# Editing a minibinder against a GIY-YIG domain protein

The starting design is a helical, 74-residue minibinder that rests mainly through helices 1 and 4 on its target, a putative endonuclease SegE-like GIY-YIG domain-containing protein from an unclassified Agrobacterium.

Target sequence: MWLYQGKEFTSADISNFYGFVYLITETATGRKYIGRKAFRSKRTLPPLKGKSRKRSKITESDWQTYYGSNTTLKELVAANGPDGFKREILHLCRSSSECGYFEAKAQFDHDVLLDPAYFNDWIMCRVSRKHVKNLNTPAINRQTGEPRPWTINDLLNSKLC

Starting binder: GLSRAEEVDLLIADFADWMKDNFGESEDEAYKSISSLYNNNPEFRAMFDKALDAVLKGEDKEDHLRILYFLGFQ

Binder helix 1 lies along the target's Lys42 to Pro46, while helix 4 reaches the target's Arg36, Glu103 and Trp122 to Arg126. All structures here are model-generated, and all effects on binding are predicted from them, not measured.

## 1. A13S + K61D

How does A13S + K61D compare with the starting design?

It ranks higher, and both edits carry forward. Binder Ser13 keeps alanine's packing against target Thr44 and adds a hydrogen bond to target Lys54. Binder Asp61 gives up lysine's hydrogen bond to the backbone of target Lys42, but removes a positive charge beside a basic strand. Either edit could explain the gain.

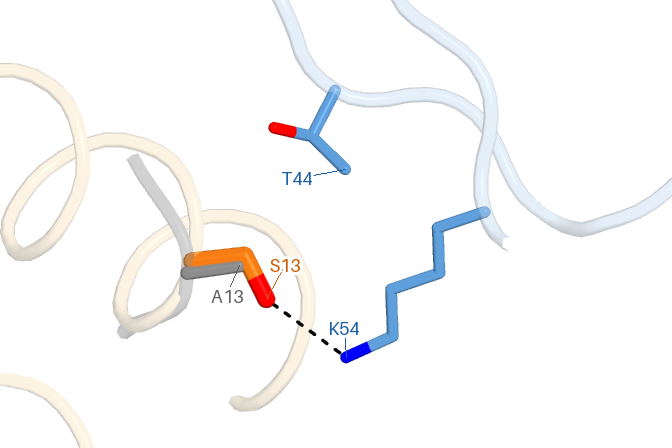
A13S, with the old side chain gray, the new one orange, and target Thr44 and Lys54 blue. Here and below, any dashes link polar atoms that lie close in one sampled model; only those that persist from model to model count as bonds in the text.

## 2. D61L + D63E

What follows from D61L + D63E, both in helix 4?

The ranking hardly moves, so neither is kept. Binder Leu61 packs against target Arg43, which aspartate only grazed. Binder Glu63 trades a hydrogen bond to target Tyr66 for a salt bridge to target Lys74. Gains and losses may cancel.

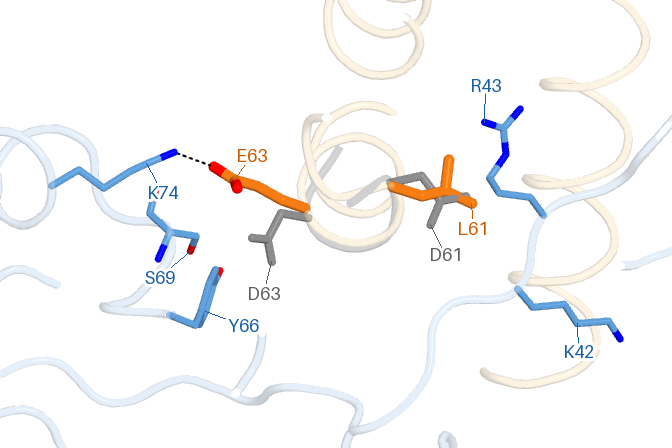
D63E and D61L near target Arg43, Tyr66, Ser69 and Lys74.

## 3. L10F + E62R

Where does L10F + E62R rank?

Far lower than the best design so far. Binder Phe10 retains leucine's packing, but Arg62 loses glutamate's salt bridge to target Arg36 and hydrogen bond to target Tyr18. It bonds to target Ser41 and Lys42 instead, and the pose shifts. Charge reversal beside an arginine is the likelier cause, though it is not isolated.

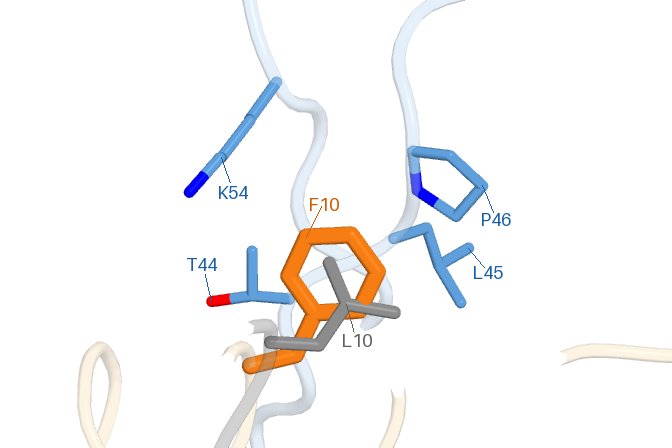
L10F beside target Thr44, Leu45, Pro46 and Lys54.

## 4. D60K + D63Q

What happens when D60K + D63Q replaces two aspartates?

The calculation disfavors it. Binder Lys60, in a loop, relieves a like-charge pairing with target Asp62, but Gln63 loses the hydrogen bond to target Tyr66. Shedding two negative charges may also suit this basic surface poorly.

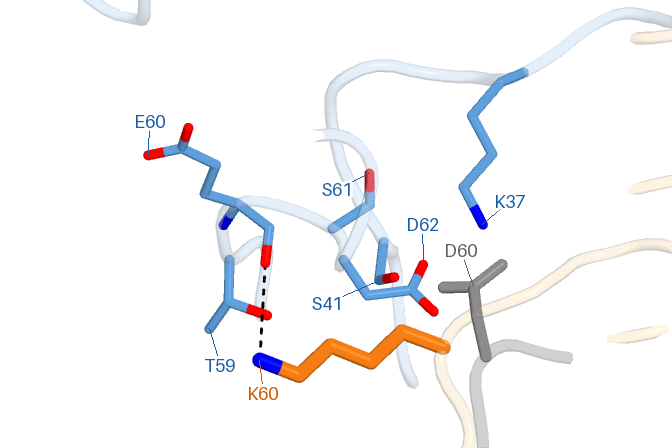
D60K among target Lys37, Ser41, Ser61 and Asp62.

## 5. D14K + R66L

How does D14K + R66L fare?

It ranks far lower. Binder Asp14 had a salt bridge to target Arg43 and hydrogen bonds to target Thr44, while binder Arg66 paired with target Glu103. The candidate cannot be placed reliably, so its contacts are unknown, but disrupting charge pairs on both helices is a plausible cause.

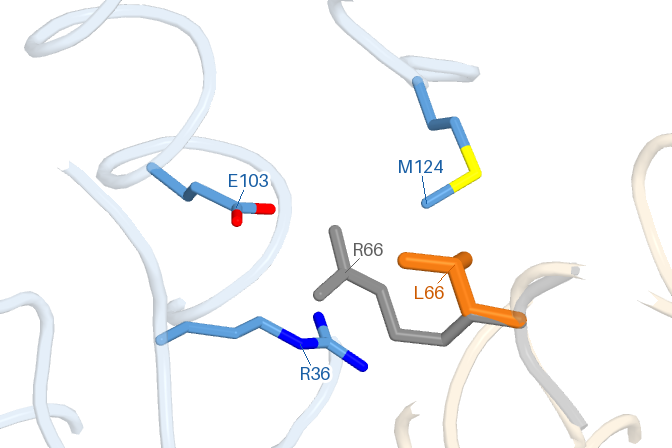
R66L laid onto the earlier design's pose, with target Arg36, Glu103 and Met124.

## 6. L2E + R66V

What is the effect of L2E + R66V?

This candidate is predicted to bind more weakly. Binder Glu2 touches target Pro46 as leucine did. Binder Val66 meets target Met124, but loses arginine's packing against target Arg36 and salt bridge to target Glu103, probably the greater cost.

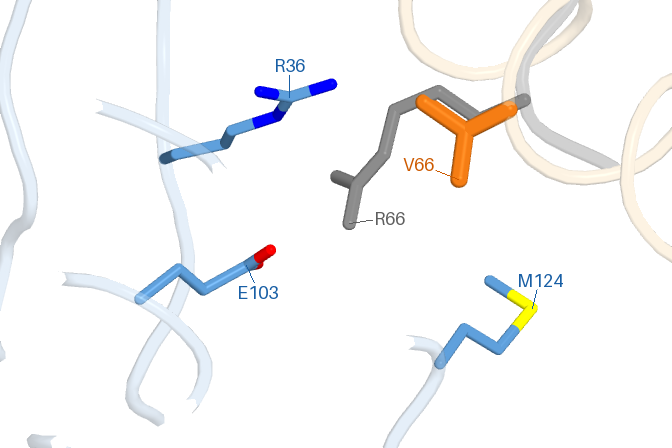
R66V with target Arg36, Glu103 and Met124.

## 7. N22I + E62F

How do the hydrophobic edits N22I + E62F perform?

They are strongly disfavored by the calculation. Binder Asn22 and Glu62 both engaged target Arg36, by a hydrogen bond and a salt bridge respectively. Ile22 only brushes the target and Phe62 finds no lasting partner, suggesting that this arginine needs polar neighbors.

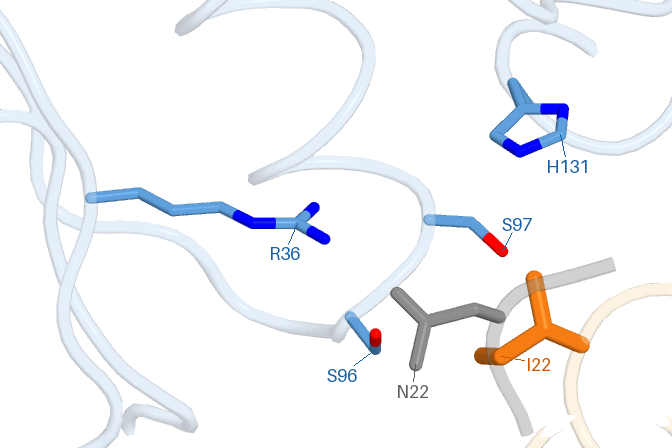
N22I near target Arg36, Ser96, Ser97 and His131.

## 8. L10A + R66Y

What does L10A + R66Y do to the prediction?

Binding is predicted to be much weaker. Binder Ala10 is too short to reproduce leucine's packing along target Thr44 to Pro46. Binder Tyr66 lies against target Arg36 and Met124, but has no charge to offer target Glu103. Both losses may contribute.

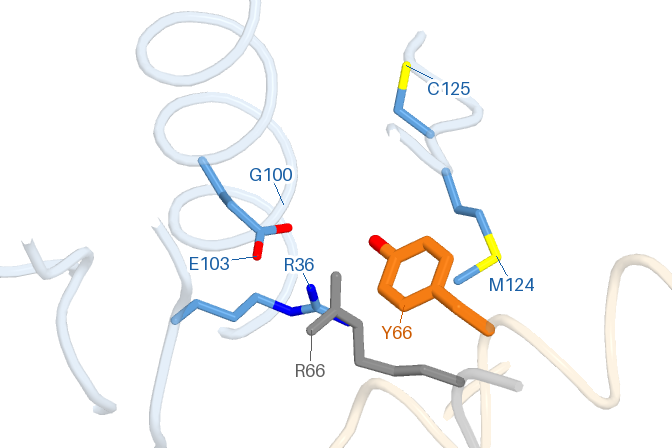
R66Y among target Arg36, Glu103, Met124 and Cys125.

## 9. F23L + E25V

Where does F23L + E25V land?

It ranks lower. Target Arg126 had packing from binder Phe23 and a salt bridge from binder Glu25. Leu23 scarcely reaches it and Val25 makes no stable contact, so the drop may reflect a less well held arginine.

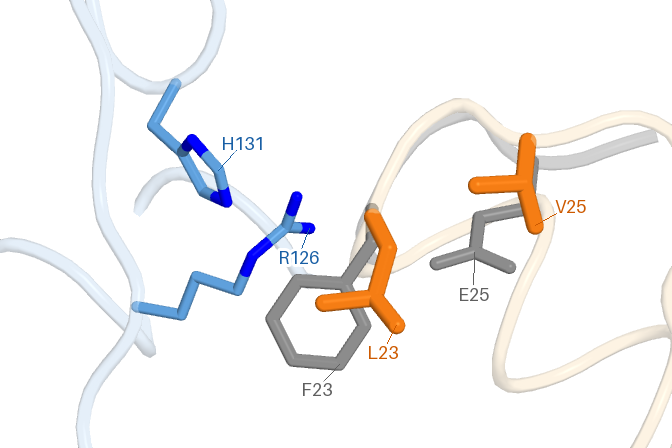
F23L and E25V beside target Arg126 and His131.

## 10. D14M + S35T

How does the calculation treat D14M + S35T?

It disfavors the pair. Binder Met14 still packs against target Arg43 and Thr44, but without aspartate's salt bridge and hydrogen bonds. Binder position 35, in helix 2, has no regular target contact either way, which points to those lost polar bonds.

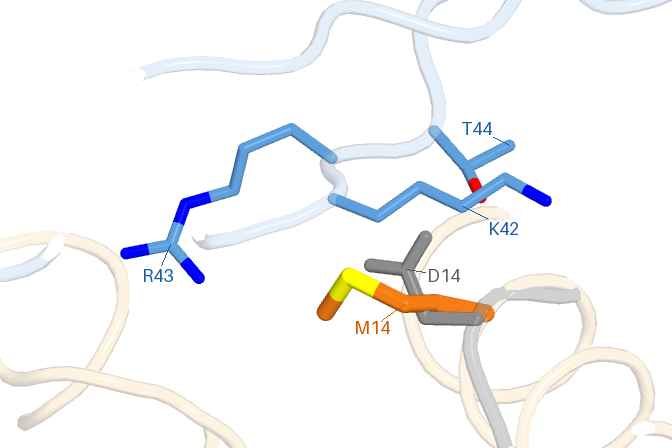
D14M against target Lys42, Arg43 and Thr44.

## 11. D61P + L71K

What comes of D61P + L71K?

The candidate is predicted to bind more tightly and becomes the best design so far. Binder Pro61 packs against target Arg43, which aspartate barely reached, and proline often suits the start of a helix. Binder Lys71 lies on target Trp122, where the preceding design's leucine had no steady contact. Their contributions cannot be separated.

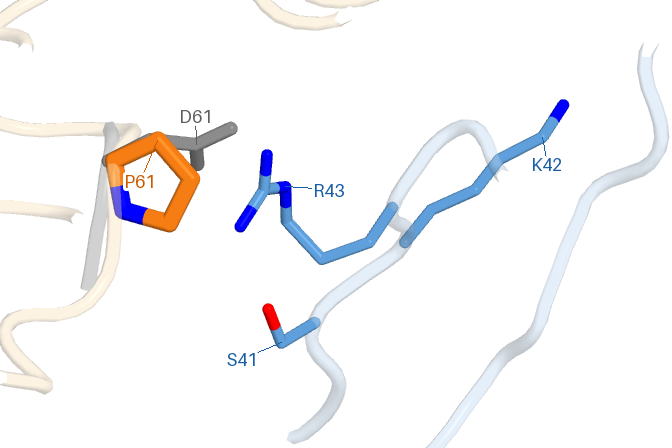
D61P next to target Ser41, Lys42 and Arg43.

## 12. D9Y + V55K

How does D9Y + V55K compare?

It ranks far lower. Binder Tyr9 forfeits the salt bridge to target Lys54. Binder Lys55, in helix 3, presses on target Arg43, which valine only skimmed, and that arginine loses its salt bridge to binder Asp14 and packing with binder Pro61. The added positive charge may displace it.

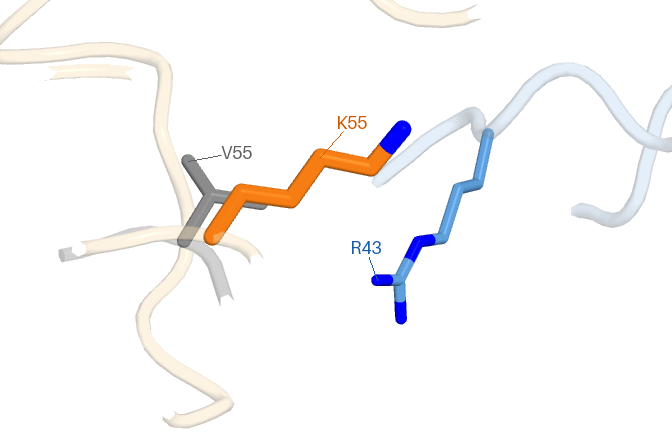
V55K beside target Arg43.

## 13. N22E + K71L

What results from N22E + K71L?

Predicted binding is about the same, and neither edit is adopted. Binder Glu22 turns a hydrogen bond with target Arg36 into a salt bridge. Binder Leu71 here packs against target Trp122 as lysine did, suggesting that this contact needs no charge.

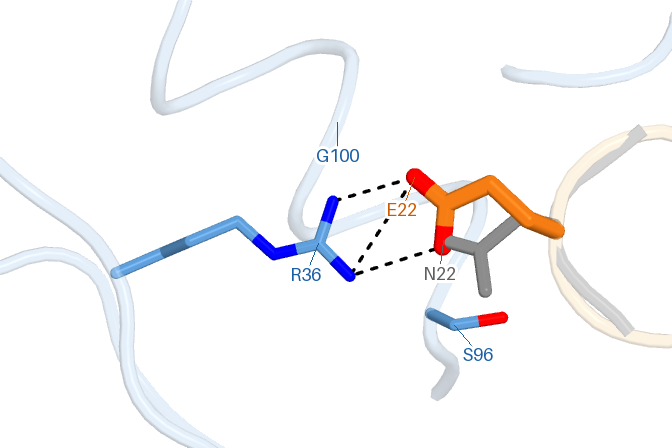
N22E with target Arg36, Ser96 and Gly100.

## 14. D14S + F48L

Where does D14S + F48L rank?

Below the best design so far. Binder Ser14 preserves hydrogen bonds to target Thr44 but loses the salt bridge and packing with target Arg43, so hydrogen bonding alone may not suffice. Binder position 48 has no steady target contact, though shrinking it could affect the fold.

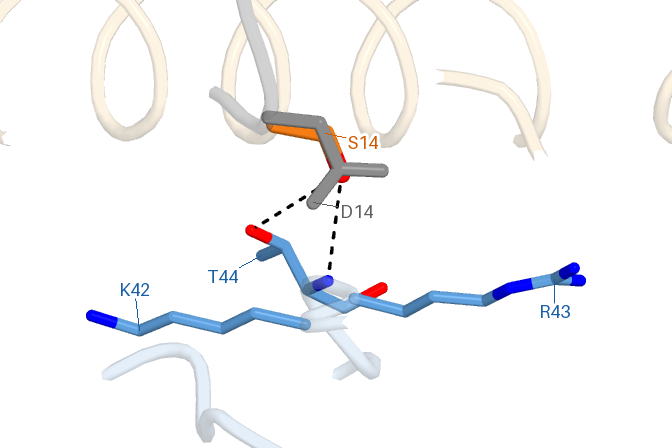
D14S against target Lys42, Arg43 and Thr44.

## 15. D17S + D60E

How does D17S + D60E fare?

It ranks about level and is not kept. Binder Ser17 replaces a salt bridge to target Lys42 with a hydrogen bond, while binder Asp21 picks up that bridge, perhaps compensating. Binder Glu60, like aspartate, bonds to target Ser41 and remains near the like charge of target Asp62.

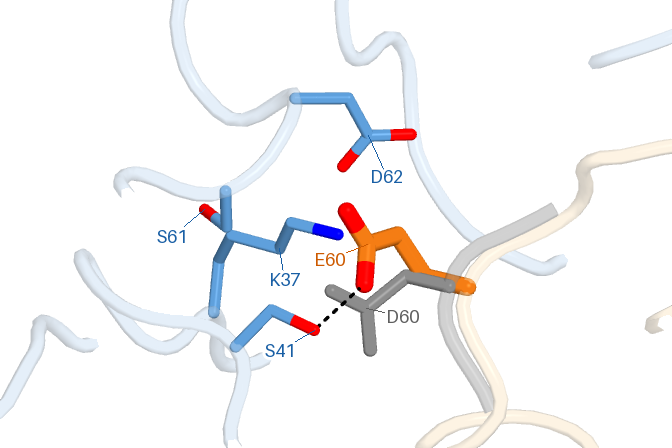
D60E among target Lys37, Ser41, Ser61 and Asp62.

## 16. D14G + F70L

What happens when D14G + F70L shrinks two residues?

Weaker binding is predicted. Binder Gly14 loses aspartate's bonds to target Arg43 and Thr44, and may loosen helix 1. Binder Leu70 still covers target Trp122 and Met124 but, unlike phenylalanine, misses target Cys125 and Arg126. Either edit could be responsible.

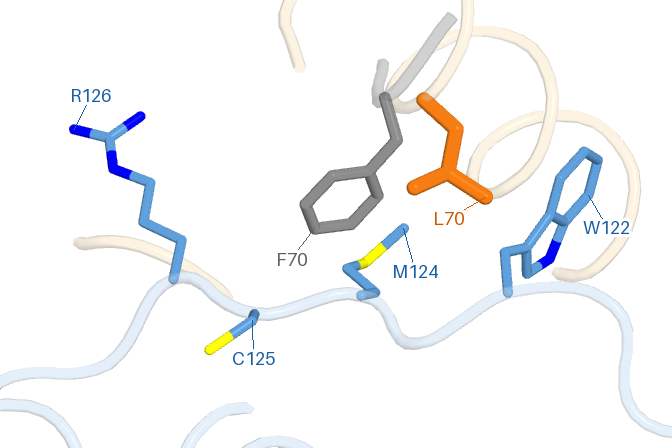
F70L against target Trp122, Met124, Cys125 and Arg126.

## 17. E25D + K71R

What is predicted for E25D + K71R?

Essentially no change, so the best design so far stands. Binder Asp25 maintains the salt bridge to target Arg126, and binder Arg71 the packing against target Trp122. Both positions appear to tolerate similar side chains.

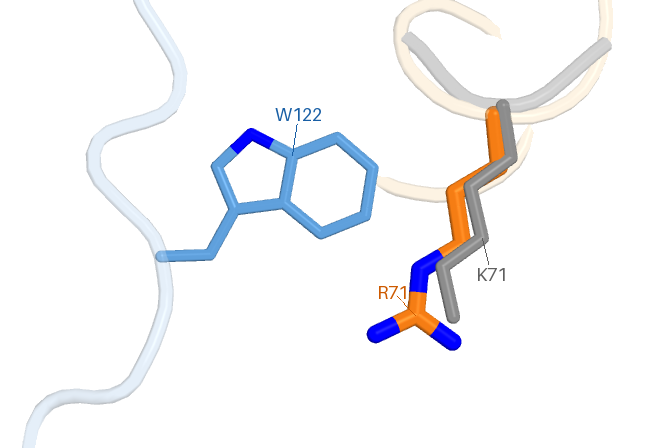
K71R beside target Trp122.

## 18. L11F + A30S

How does the calculation treat L11F + A30S, in helices 1 and 2?

It favors the candidate, and both edits are kept. Neither position has a steady target contact before or after, so direct contacts do not explain the gain. Elsewhere, binder Leu10 and Val55 gain packing against target Lys54 and Arg43 respectively, and binder Asp60 pairs with target Lys37, possibly through a small adjustment of the helices.

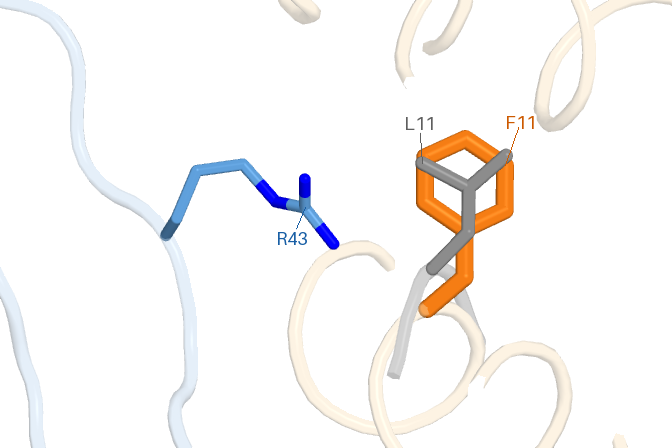
L11F with target Arg43.

## What this target wants from a binder

Candidate 18 is the best overall. It carries L11F + A13S + A30S + K61P + L71K and ranks far higher than the start, with a confidently predicted interface.

Final binder: GLSRAEEVDLFISDFADWMKDNFGESEDESYKSISSLYNNNPEFRAMFDKALDAVLKGEDPEDHLRILYFKGFQ

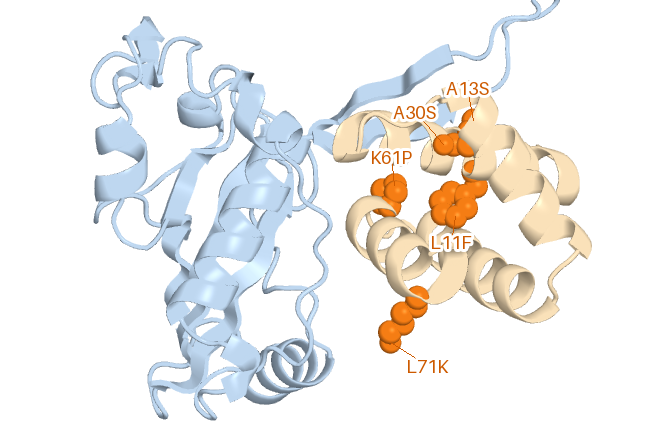
The final complex, with the target pale blue, the binder pale orange, and side chains that differ from the start as orange spheres.

The predictions favor acidic and polar groups facing the target's basic residues. The best supported is binder Asp14, against target Arg43 and Thr44, since every candidate replacing it ranks lower. Binder Glu62 and a polar residue at 22 meet target Arg36, binder Asp9 and Ser13 meet target Lys54, and an acid at binder position 25 meets target Arg126. Binder Arg66 supplies the opposite charge for target Glu103, and every candidate without it is disfavored.

For packing, the predictions favor a sizeable hydrophobic residue at binder position 10, aromatic rings at 23 and 70, and Pro61 together with a long side chain at 71. They disfavor candidates that put positive charge at binder positions 14, 55, 60 or 62, swap salt bridges for hydrophobic contacts, or trim the packing residues at 10, 23 and 70. Because the edits come in pairs, each single-position preference remains an inference.